Mutations in a minibinder designed against Acropora galectin-3-binding protein B

The target was galectin-3-binding protein B from Acropora, possibly a single domain of it.

Target sequence: MSLFIVTVRLAGINDTNVNYTGRVEVLHKGKWGKICRDGWDMNDVKVVCTQLGFKSALAEFVGIDIKDENVSIVISKVDCRGTESAWESCSRTDGHDNCVDDTGAQAMCEPSKLAIEIS

Starting binder sequence: NDEQRRSLDKASKKIDKRIKEYEKAGDEEGAEYFANLMAIVAKNQPPDKRKKNFGKARAVFEKQGNEEMLARVDKYEEEAKKQ

Predicted structure:
């Protein structure tokens, strides 16, 4: 049987029932890290939210102040079309690549459960 | 910065619309969920914006009699004042 491998997660808000909003972290070369925020846009967030199993993307930056000094930037210049099934299919650059802002990319997704009741 | 401010403004408007839709549909769970998200967004907004948006979140929880979430919004607002 194949093992399911999780390669993306949302971090930073962990004391509520809100686990669809936070800093985007990815598993790259065996290490969890953040994505450089430079060039990060809604197309990238759409891919991340879809990969996580959420209905849609609400925002690409929520201004969450996440103080985790042991999480480094592992990927830069992620440039998704918005239709990819996973961030690994998007063009990107390995490493920090002179990232200006170390806070990392963020995402706000819409839970699928709640969205059904609006339609 | 200006990018952060604009992004938070857009998010709060989308969330406000969702709150209204869930309340109109009588879905208390959905309204609670997005009101909580509004409070998280408001915590990171400038004073004028956060006061307004905390008010919108409180209004939902007051209608629901949700004392736990009202206390949580109060905690978020106190934290925002210290930043």
């Amino acid at each position: 049987m194949s093992l399911f491998i999780v390669t993306v997660r949302l971090a930073g808000i962990n004391d509520t029932n809100v686990n669809y909003t936070g800093r985007v972290e990815v598993l790259h070369k065996g290490k969890w890290g953040k994505i450089c925020r430079d060039g990060w846009d809604m197309n990238d967030v759409k891919v991340v939210c879809t990969q996580l199993g959420f209905k849609s993307a609400l925002a690409e930056f929520v201004g969450i102040d996440i103080k985790d000094e042991n999480v480094s930037i592992v990927i830069s210049k992620v440039d998704c079309r918005g239709t990819e099934s996973a961030w690994e299919s998007c063009s990107r650059t390995d490493g920090h690549d002179n990232c200006v802002d170390d806070t990392g990319a963020q995402a706000m997704c819409e839970p699928s459960k709640l969205a059904i009741e609006i339609s | 910065n200006d990018e952060q401010r604009r992004s938070l403004d857009k998010a709060s408007k989308k969330i406000d619309k969702r709150i209204k839709e869930y309340e109109k549909a009588g879905d208390e769970e959905g309204a609670e969920y997005f009101a909580n998200l509004m409070a998280i967004v408001a915590k990171n907004q400038p004073p004028d914006k956060r006061k307004k948006n905390f008010g919108k979140a409180r209004a939902v929880f007051e209608k629901q009699g949700n004392e736990e979430m009202l206390a949580r919004v109060d905690k978020y607002e106190e934290e925002a004042k210290k930043q």

All structures and outcomes described here were predicted by computation, and none was measured.

Candidate 1 carried R18I, in helix 1 of the binder, and its predicted effect relative to the starting design was neutral. Arginine had formed a salt bridge with target E110, whereas the uncharged isoleucine only rested against that residue. The pose shifted, bringing binder L8 against target F61 and removing several contacts, including the salt bridge from binder E3 to target R37. The mutation was not kept.

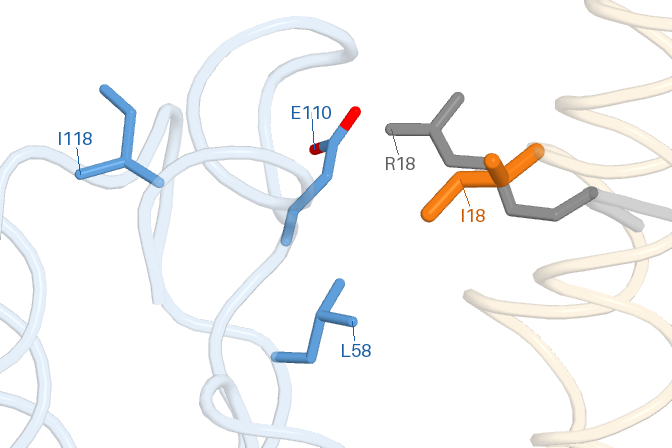
R18I near target L58, E110 and I118, with the old side chain in gray, the new one in orange and target residues in blue. These views use one predicted model apiece and draw its polar contacts as dashes; the text counts only contacts that most of the models share.

Candidate 2, with the loop mutation D27A, performed about as well in silico as the starting design. The aspartate had no persistent partner on the target, and the alanine only grazed target E117, which suggested that this position contributed little. Binder Q4 lost its hydrogen bond to the backbone of target G63. D27 was retained.

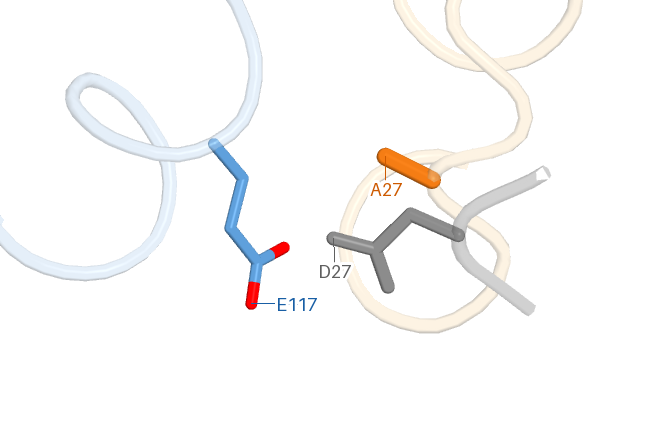
D27A beside target E117.

In candidate 3, Q4K in helix 1 left predicted binding essentially unchanged. Glutamine had lain against target G63 and hydrogen-bonded to its backbone, while lysine made only glancing contact with target F61. The glutamine's contacts thus appeared replaceable in this setting, and the starting design remained the best design so far.

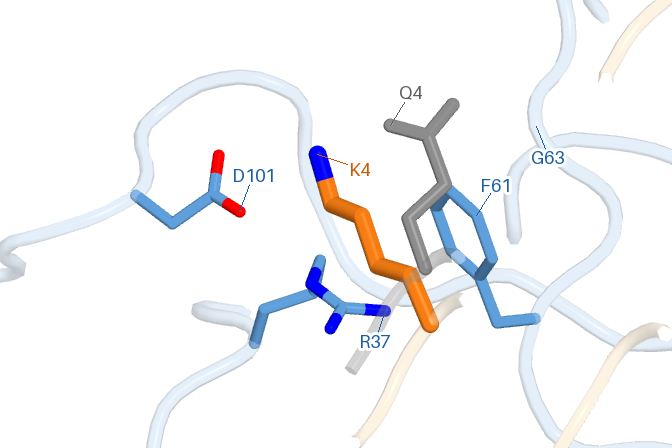
Q4K with target R37, F61, G63 and D101.

Candidate 4 introduced I15W in helix 1 and was a poorer predicted binder. Isoleucine had made a hydrophobic contact with target M108, but with tryptophan the binder could not be placed reliably on the target. The indole ring may have been too large for the space beside that methionine. The mutation was discarded.

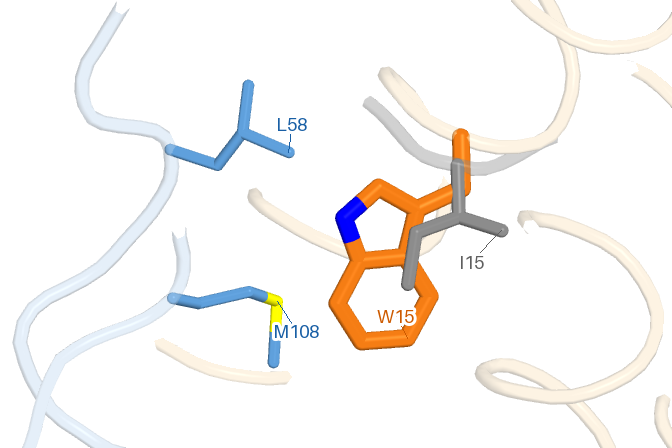
I15W near target L58 and M108.

Candidate 5 combined S7V, L8Y and R18Y, all in helix 1, and underperformed in silico. In the starting design, binder S7 had hydrogen-bonded to the backbone of target F61, L8 had touched target V62, and R18 had paired with target E110. Valine lacks the serine hydroxyl and tyrosine lacks the arginine charge, but no dependable pose emerged, and the decline could not be assigned to one mutation. None was carried forward.

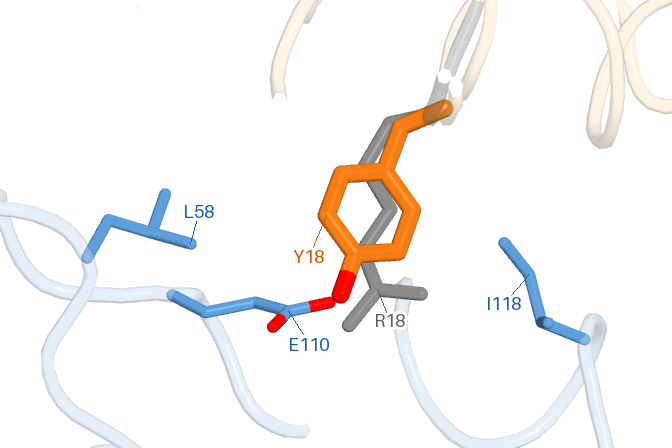
R18Y near target L58, E110 and I118, with the variant superimposed on the earlier design's pose.

Candidate 6 joined D27N in the loop with N36Q and I40L in helix 2, and the set was computed to be neutral. Binder N27 brushed target I118, while Q36 lost the faint contacts of N36 with target T16 and V18. I40 had packed against target I13 and V18, whereas leucine only skimmed target I13 and T21. A new hydrogen bond from binder N44 to the backbone of target G63 may have helped offset losses here and in helix 1. The starting design stayed in place.

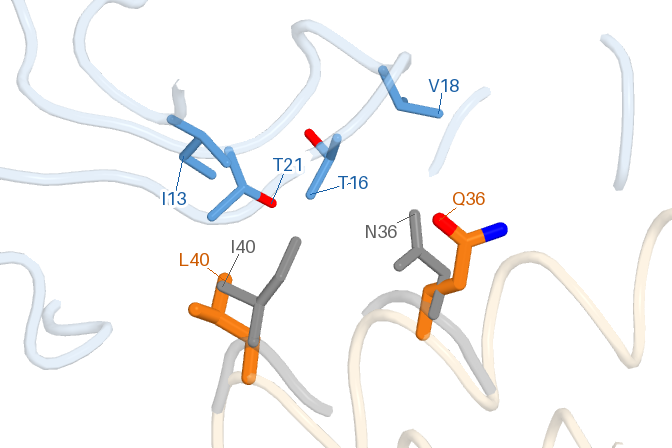
I40L and N36Q with target I13, T16, V18 and T21.

Candidate 7 carried G30I in helix 2 and outperformed the starting design in silico by a wide margin. Glycine had scarcely reached target L114. Isoleucine packed against target S112 and K113, and in the shifted pose binder Y33 also met target I116. The larger side chain probably filled a gap at the interface, and replacing a flexible glycine may also have steadied the helix. This became the best design so far.

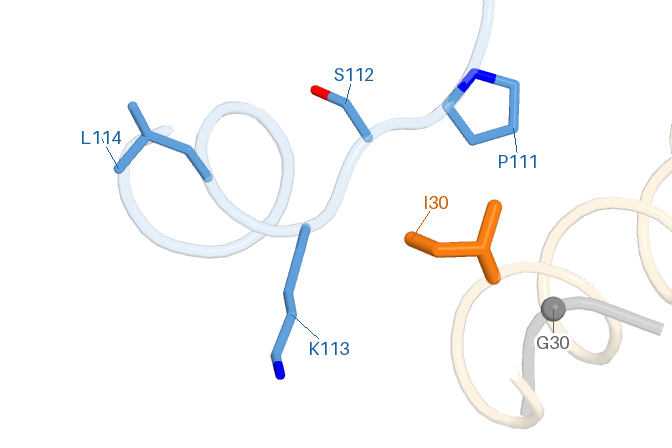
G30I with target P111, S112, K113 and L114.

Candidate 8 added R18Q to the G30I design, and the predicted effect was negative. Arginine had both packed against target E110 and formed a salt bridge with it, while the shorter, neutral glutamine hardly reached it. Loss of the charge pair was at most a partial explanation, since R18I had removed it from the starting design without evident cost. R18 was kept.

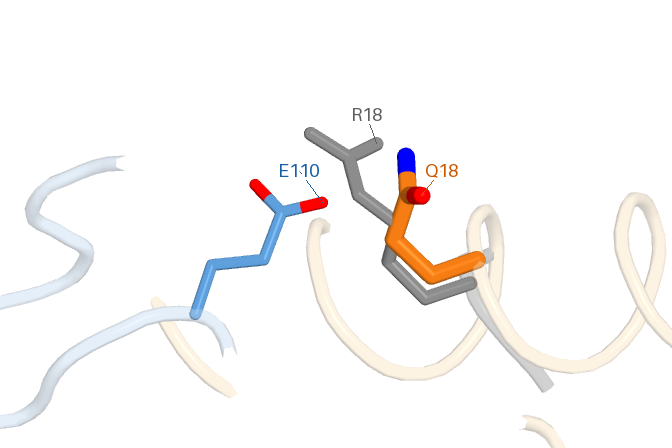
R18Q beside target E110.

Q4M, in candidate 9, was computed to be unfavorable. Methionine, which has no side-chain amide, gave up the hydrogen bond to the backbone of target G63 and settled against target F61. Binder I30 gained contact with target I116, but binder E29 lost its salt bridge to target K113 and I40 parted from target V18. Because Q4K had been tolerated without the hydrogen bond, these distant losses may have mattered more. The mutation was dropped.

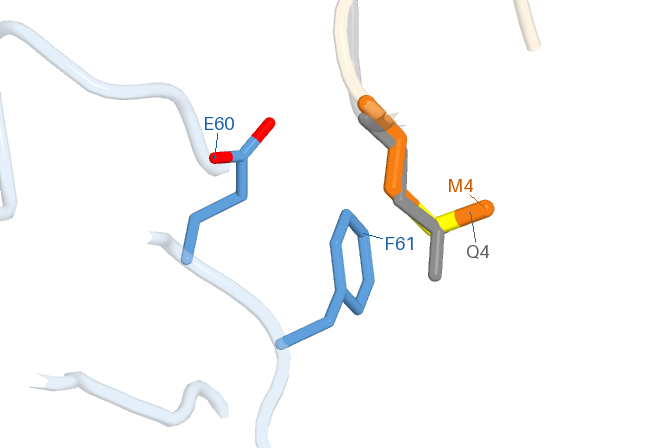
Q4M near target E60 and F61, with the old binder superimposed on the new pose.

Candidate 10 carried A11G and K14M in helix 1 and V41P in helix 2, and it was a far poorer predicted binder. Binder A11 had lightly touched target A59 and M108, V41 had also grazed that methionine, and K14 had hydrogen-bonded to the backbone of target L58. The variant yielded no trustworthy pose. Glycine and proline both tend to destabilize helices, so damage to the fold was plausible, although the mutations were not separated. All were rejected.

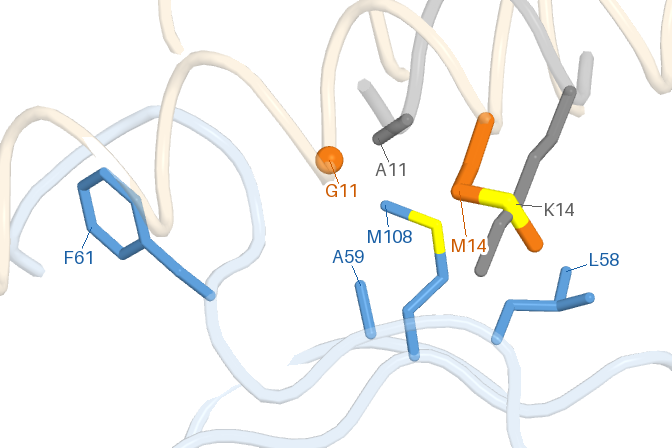
K14M and A11G with target L58, A59, F61 and M108.

With N36E in helix 2, candidate 11 was about level in silico with the best design so far. The asparagine's hydrogen bond to target Y20 gave way to packing of the glutamate against target V18. Binder I40 gained contact with target I13, while binder Y76 lost a hydrogen bond to target D15. These exchanges seemed to cancel, and N36 was retained.

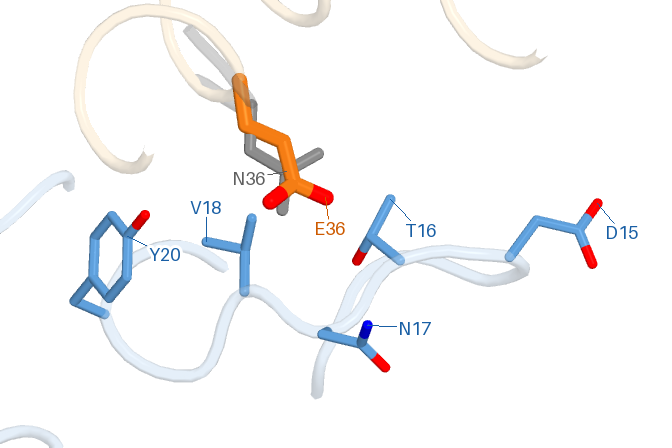
N36E with target D15, T16, N17, V18 and Y20.

Candidate 12 introduced L8R in helix 1 and underperformed the G30I design in silico. Arginine packed against target G63, which leucine had only brushed, but binder Q4 lost its own packing there. Binder E29 also exchanged its salt bridge with target K113 for contact with target I116. The long, charged side chain may have displaced more useful interactions than it supplied, and it was not kept.

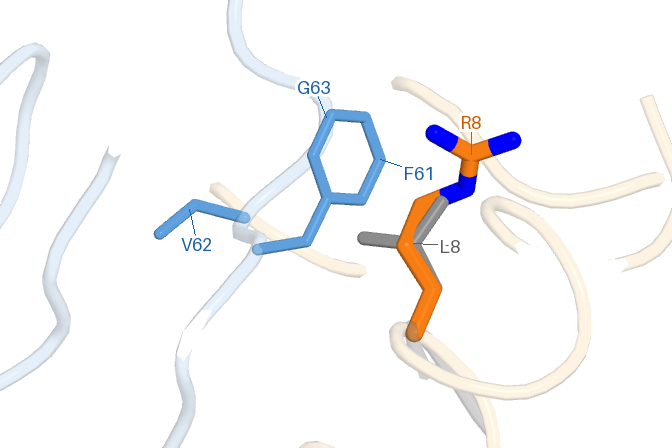
L8R near target F61, V62 and G63.

The predicted effect of Q4F, in candidate 13, was negative. The ring lay against target F61 and G63 but could not reproduce the glutamine's hydrogen bond. The pose shifted, breaking the salt bridges from binder E3 to target R37 and from binder E29 to target K113, and separating binder Y33 from target P111. As with methionine, a hydrophobic residue here seemed to gain local packing at the expense of the wider fit. Q4 stayed.

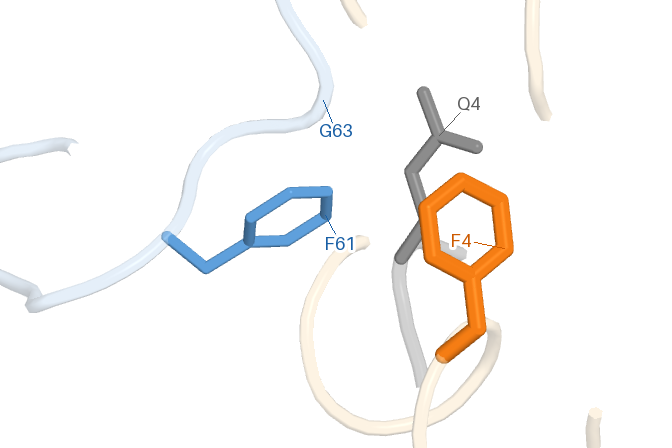
Q4F with target F61 and G63.

Candidate 14 carried Y33L in helix 2 and was a better predicted binder than the G30I design. Like tyrosine, leucine packed against target Y20, P111 and I116 and kept a backbone hydrogen bond with target Y20. The unchanged contacts did not explain the gain, though a smaller aliphatic side chain may have fitted this largely nonpolar patch more easily. The binder with G30I and Y33L became the best design so far.

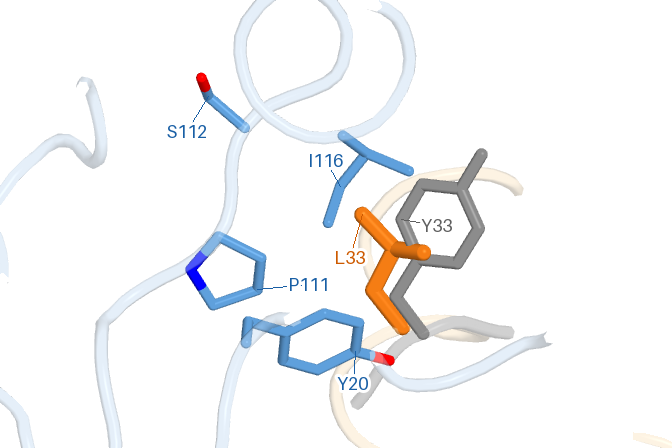
Y33L with target Y20, P111, S112 and I116.

In candidate 15, I40W in helix 2 was computed to be unfavorable. Tryptophan preserved the isoleucine's contacts with target I13, V18 and I64 and extended to target T21 and M108. Other contacts formed as well, but binder S7, L8 and L33 lost their packing against target F61, G63 and Y20, respectively. Accommodating the large ring apparently disturbed both helices at the interface, and I40 was retained.

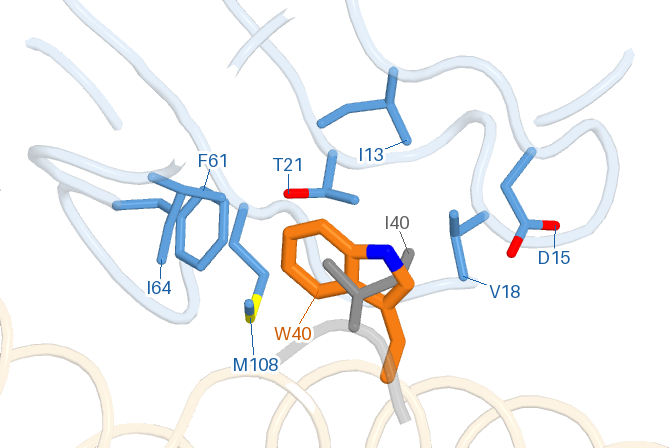
I40W among target I13, V18, T21, I64 and M108.

Candidate 16, with I15Y, had a strongly negative predicted effect. Tyrosine left the isoleucine's partner, target M108, to lie against target V62 and hydrogen-bond to its backbone. The binder moved, bringing its K10 and K14 against target F61 and breaking the salt bridge between binder E3 and target R37. Together with I15W, this suggested that a large aromatic residue at position 15 was incompatible with the original seating of helix 1. The mutation was discarded.

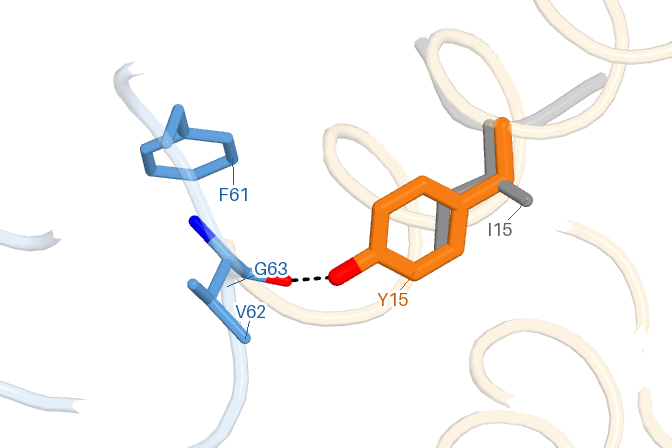
I15Y near target F61, V62 and G63, with the old binder superimposed on the new pose.

R18G, in candidate 17, made no appreciable difference to predicted binding. Glycine lost both the packing and the salt bridge with target E110. Along helix 1, binder S7 gained a hydrogen bond to target E60 and L8 met target F61, while E3 left target R37 and approached the like-charged target E60. The new contacts of S7 and L8 may have compensated, but why glycine was tolerated when glutamine had not been remained unclear. The mutation was not adopted.

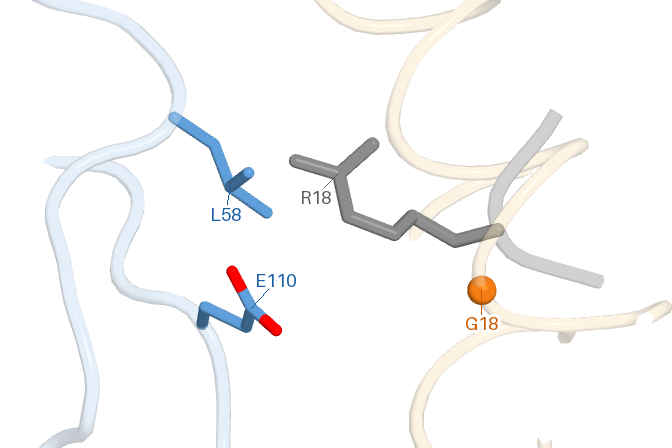
R18G near target L58 and E110.

Candidate 18 combined E3K and K14T in helix 1 with R72L in helix 4, and it outperformed the best design so far in silico. Binder position 3 lost its salt bridge with target R37, and the lysine lay loosely near target W40, D41 and E60. T14 kept the packing against target L58 without the backbone hydrogen bond. At position 72, a salt bridge with target D15 gave way to slight contact with target D15 and T16.

Elsewhere, binder S7 traded packing against target F61 for a hydrogen bond to target E60, L8 moved from target G63 to F61, Q4 lost its packing against target G63, and V41 closed against target M108. A lysine near two acidic residues may have favored this arrangement, but no mutation could be credited individually. All three were carried forward.

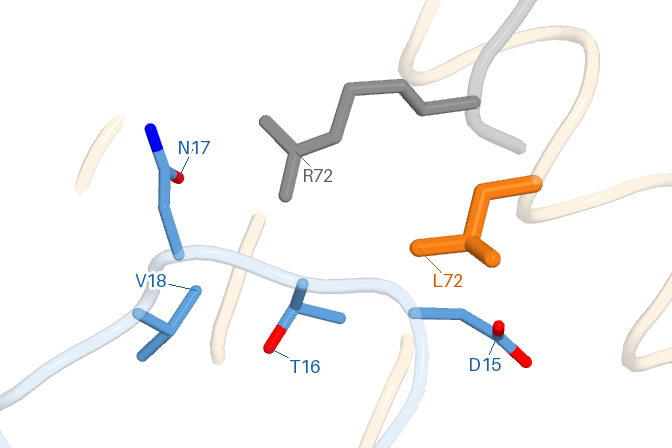
R72L with target D15, T16, N17 and V18.

Candidate 19 added S7H in helix 1, L37V in helix 2 and K75N in helix 4, and it was computed to be highly unfavorable. Histidine maintained the hydrogen bond to target E60. Valine kept the leucine's contacts with target Y20 and M108 but exchanged target T21 for P111, and binder I40 lost target V18. Asparagine abolished the salt bridge from binder K75 to target D15. The lost charge pair and the shorter, less helix-friendly valine were both plausible causes, though neither was tested alone. The set was rejected.

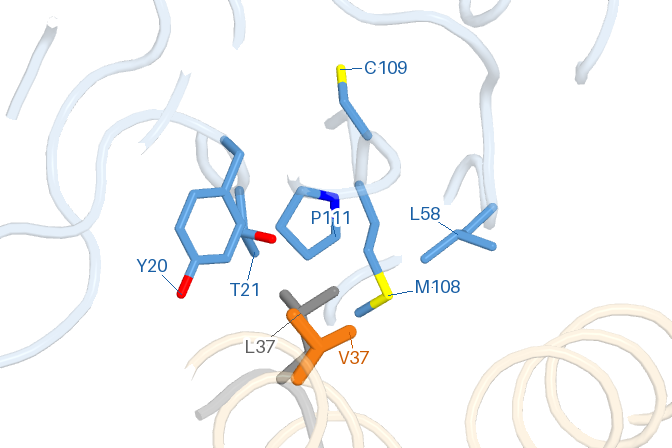
L37V with target Y20, T21, M108 and P111.

The best design overall was candidate 18, which carried E3K, K14T, G30I, Y33L and R72L. It was a far better predicted binder than the starting design, and its interface was modelled with confidence.

Final binder sequence: NDKQRRSLDKASKTIDKRIKEYEKAGDEEIAELFANLMAIVAKNQPPDKRKKNFGKARAVFEKQGNEEMLALVDKYEEEAKKQ

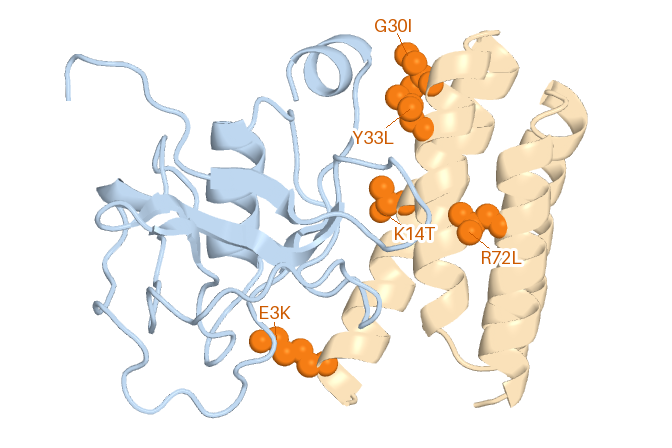
The final complex, with the target in pale blue, the binder in pale orange and side chains that differ from the start as orange spheres.

Overall, the predictions favored a row of aliphatic side chains on binder helix 2. L33 lay against target Y20, P111 and I116, L37 against target Y20, T21 and M108, I40 against target V18, and V41 against target M108, with binder F34 adding an aromatic contact to target E110 and P111. Leucine was preferred to tyrosine at position 33. Isoleucine was strongly preferred to glycine at position 30, although it was not among the main contacts in the final model. On helix 1, binder Q4 and L8 covered target F61, and T14 met target L58.

Around this packing, the favored design used hydrogen bonds from binder S7, N36 and N44 to target E60, Y20 and the V62 backbone, respectively. Its basic residues R18, K43 and K75 paired in turn with target E110, D65 and D15, although the R18 salt bridge was sometimes dispensable. The predictions disfavored large aromatics at binder positions 15 and 40, methionine or phenylalanine at 4, arginine at 8 and glutamine at 18. On the less direct evidence of combined mutations, they also argued against putting glycine at 11 and proline at 41 within the helices, and against shortening L37 while removing the charge at K75.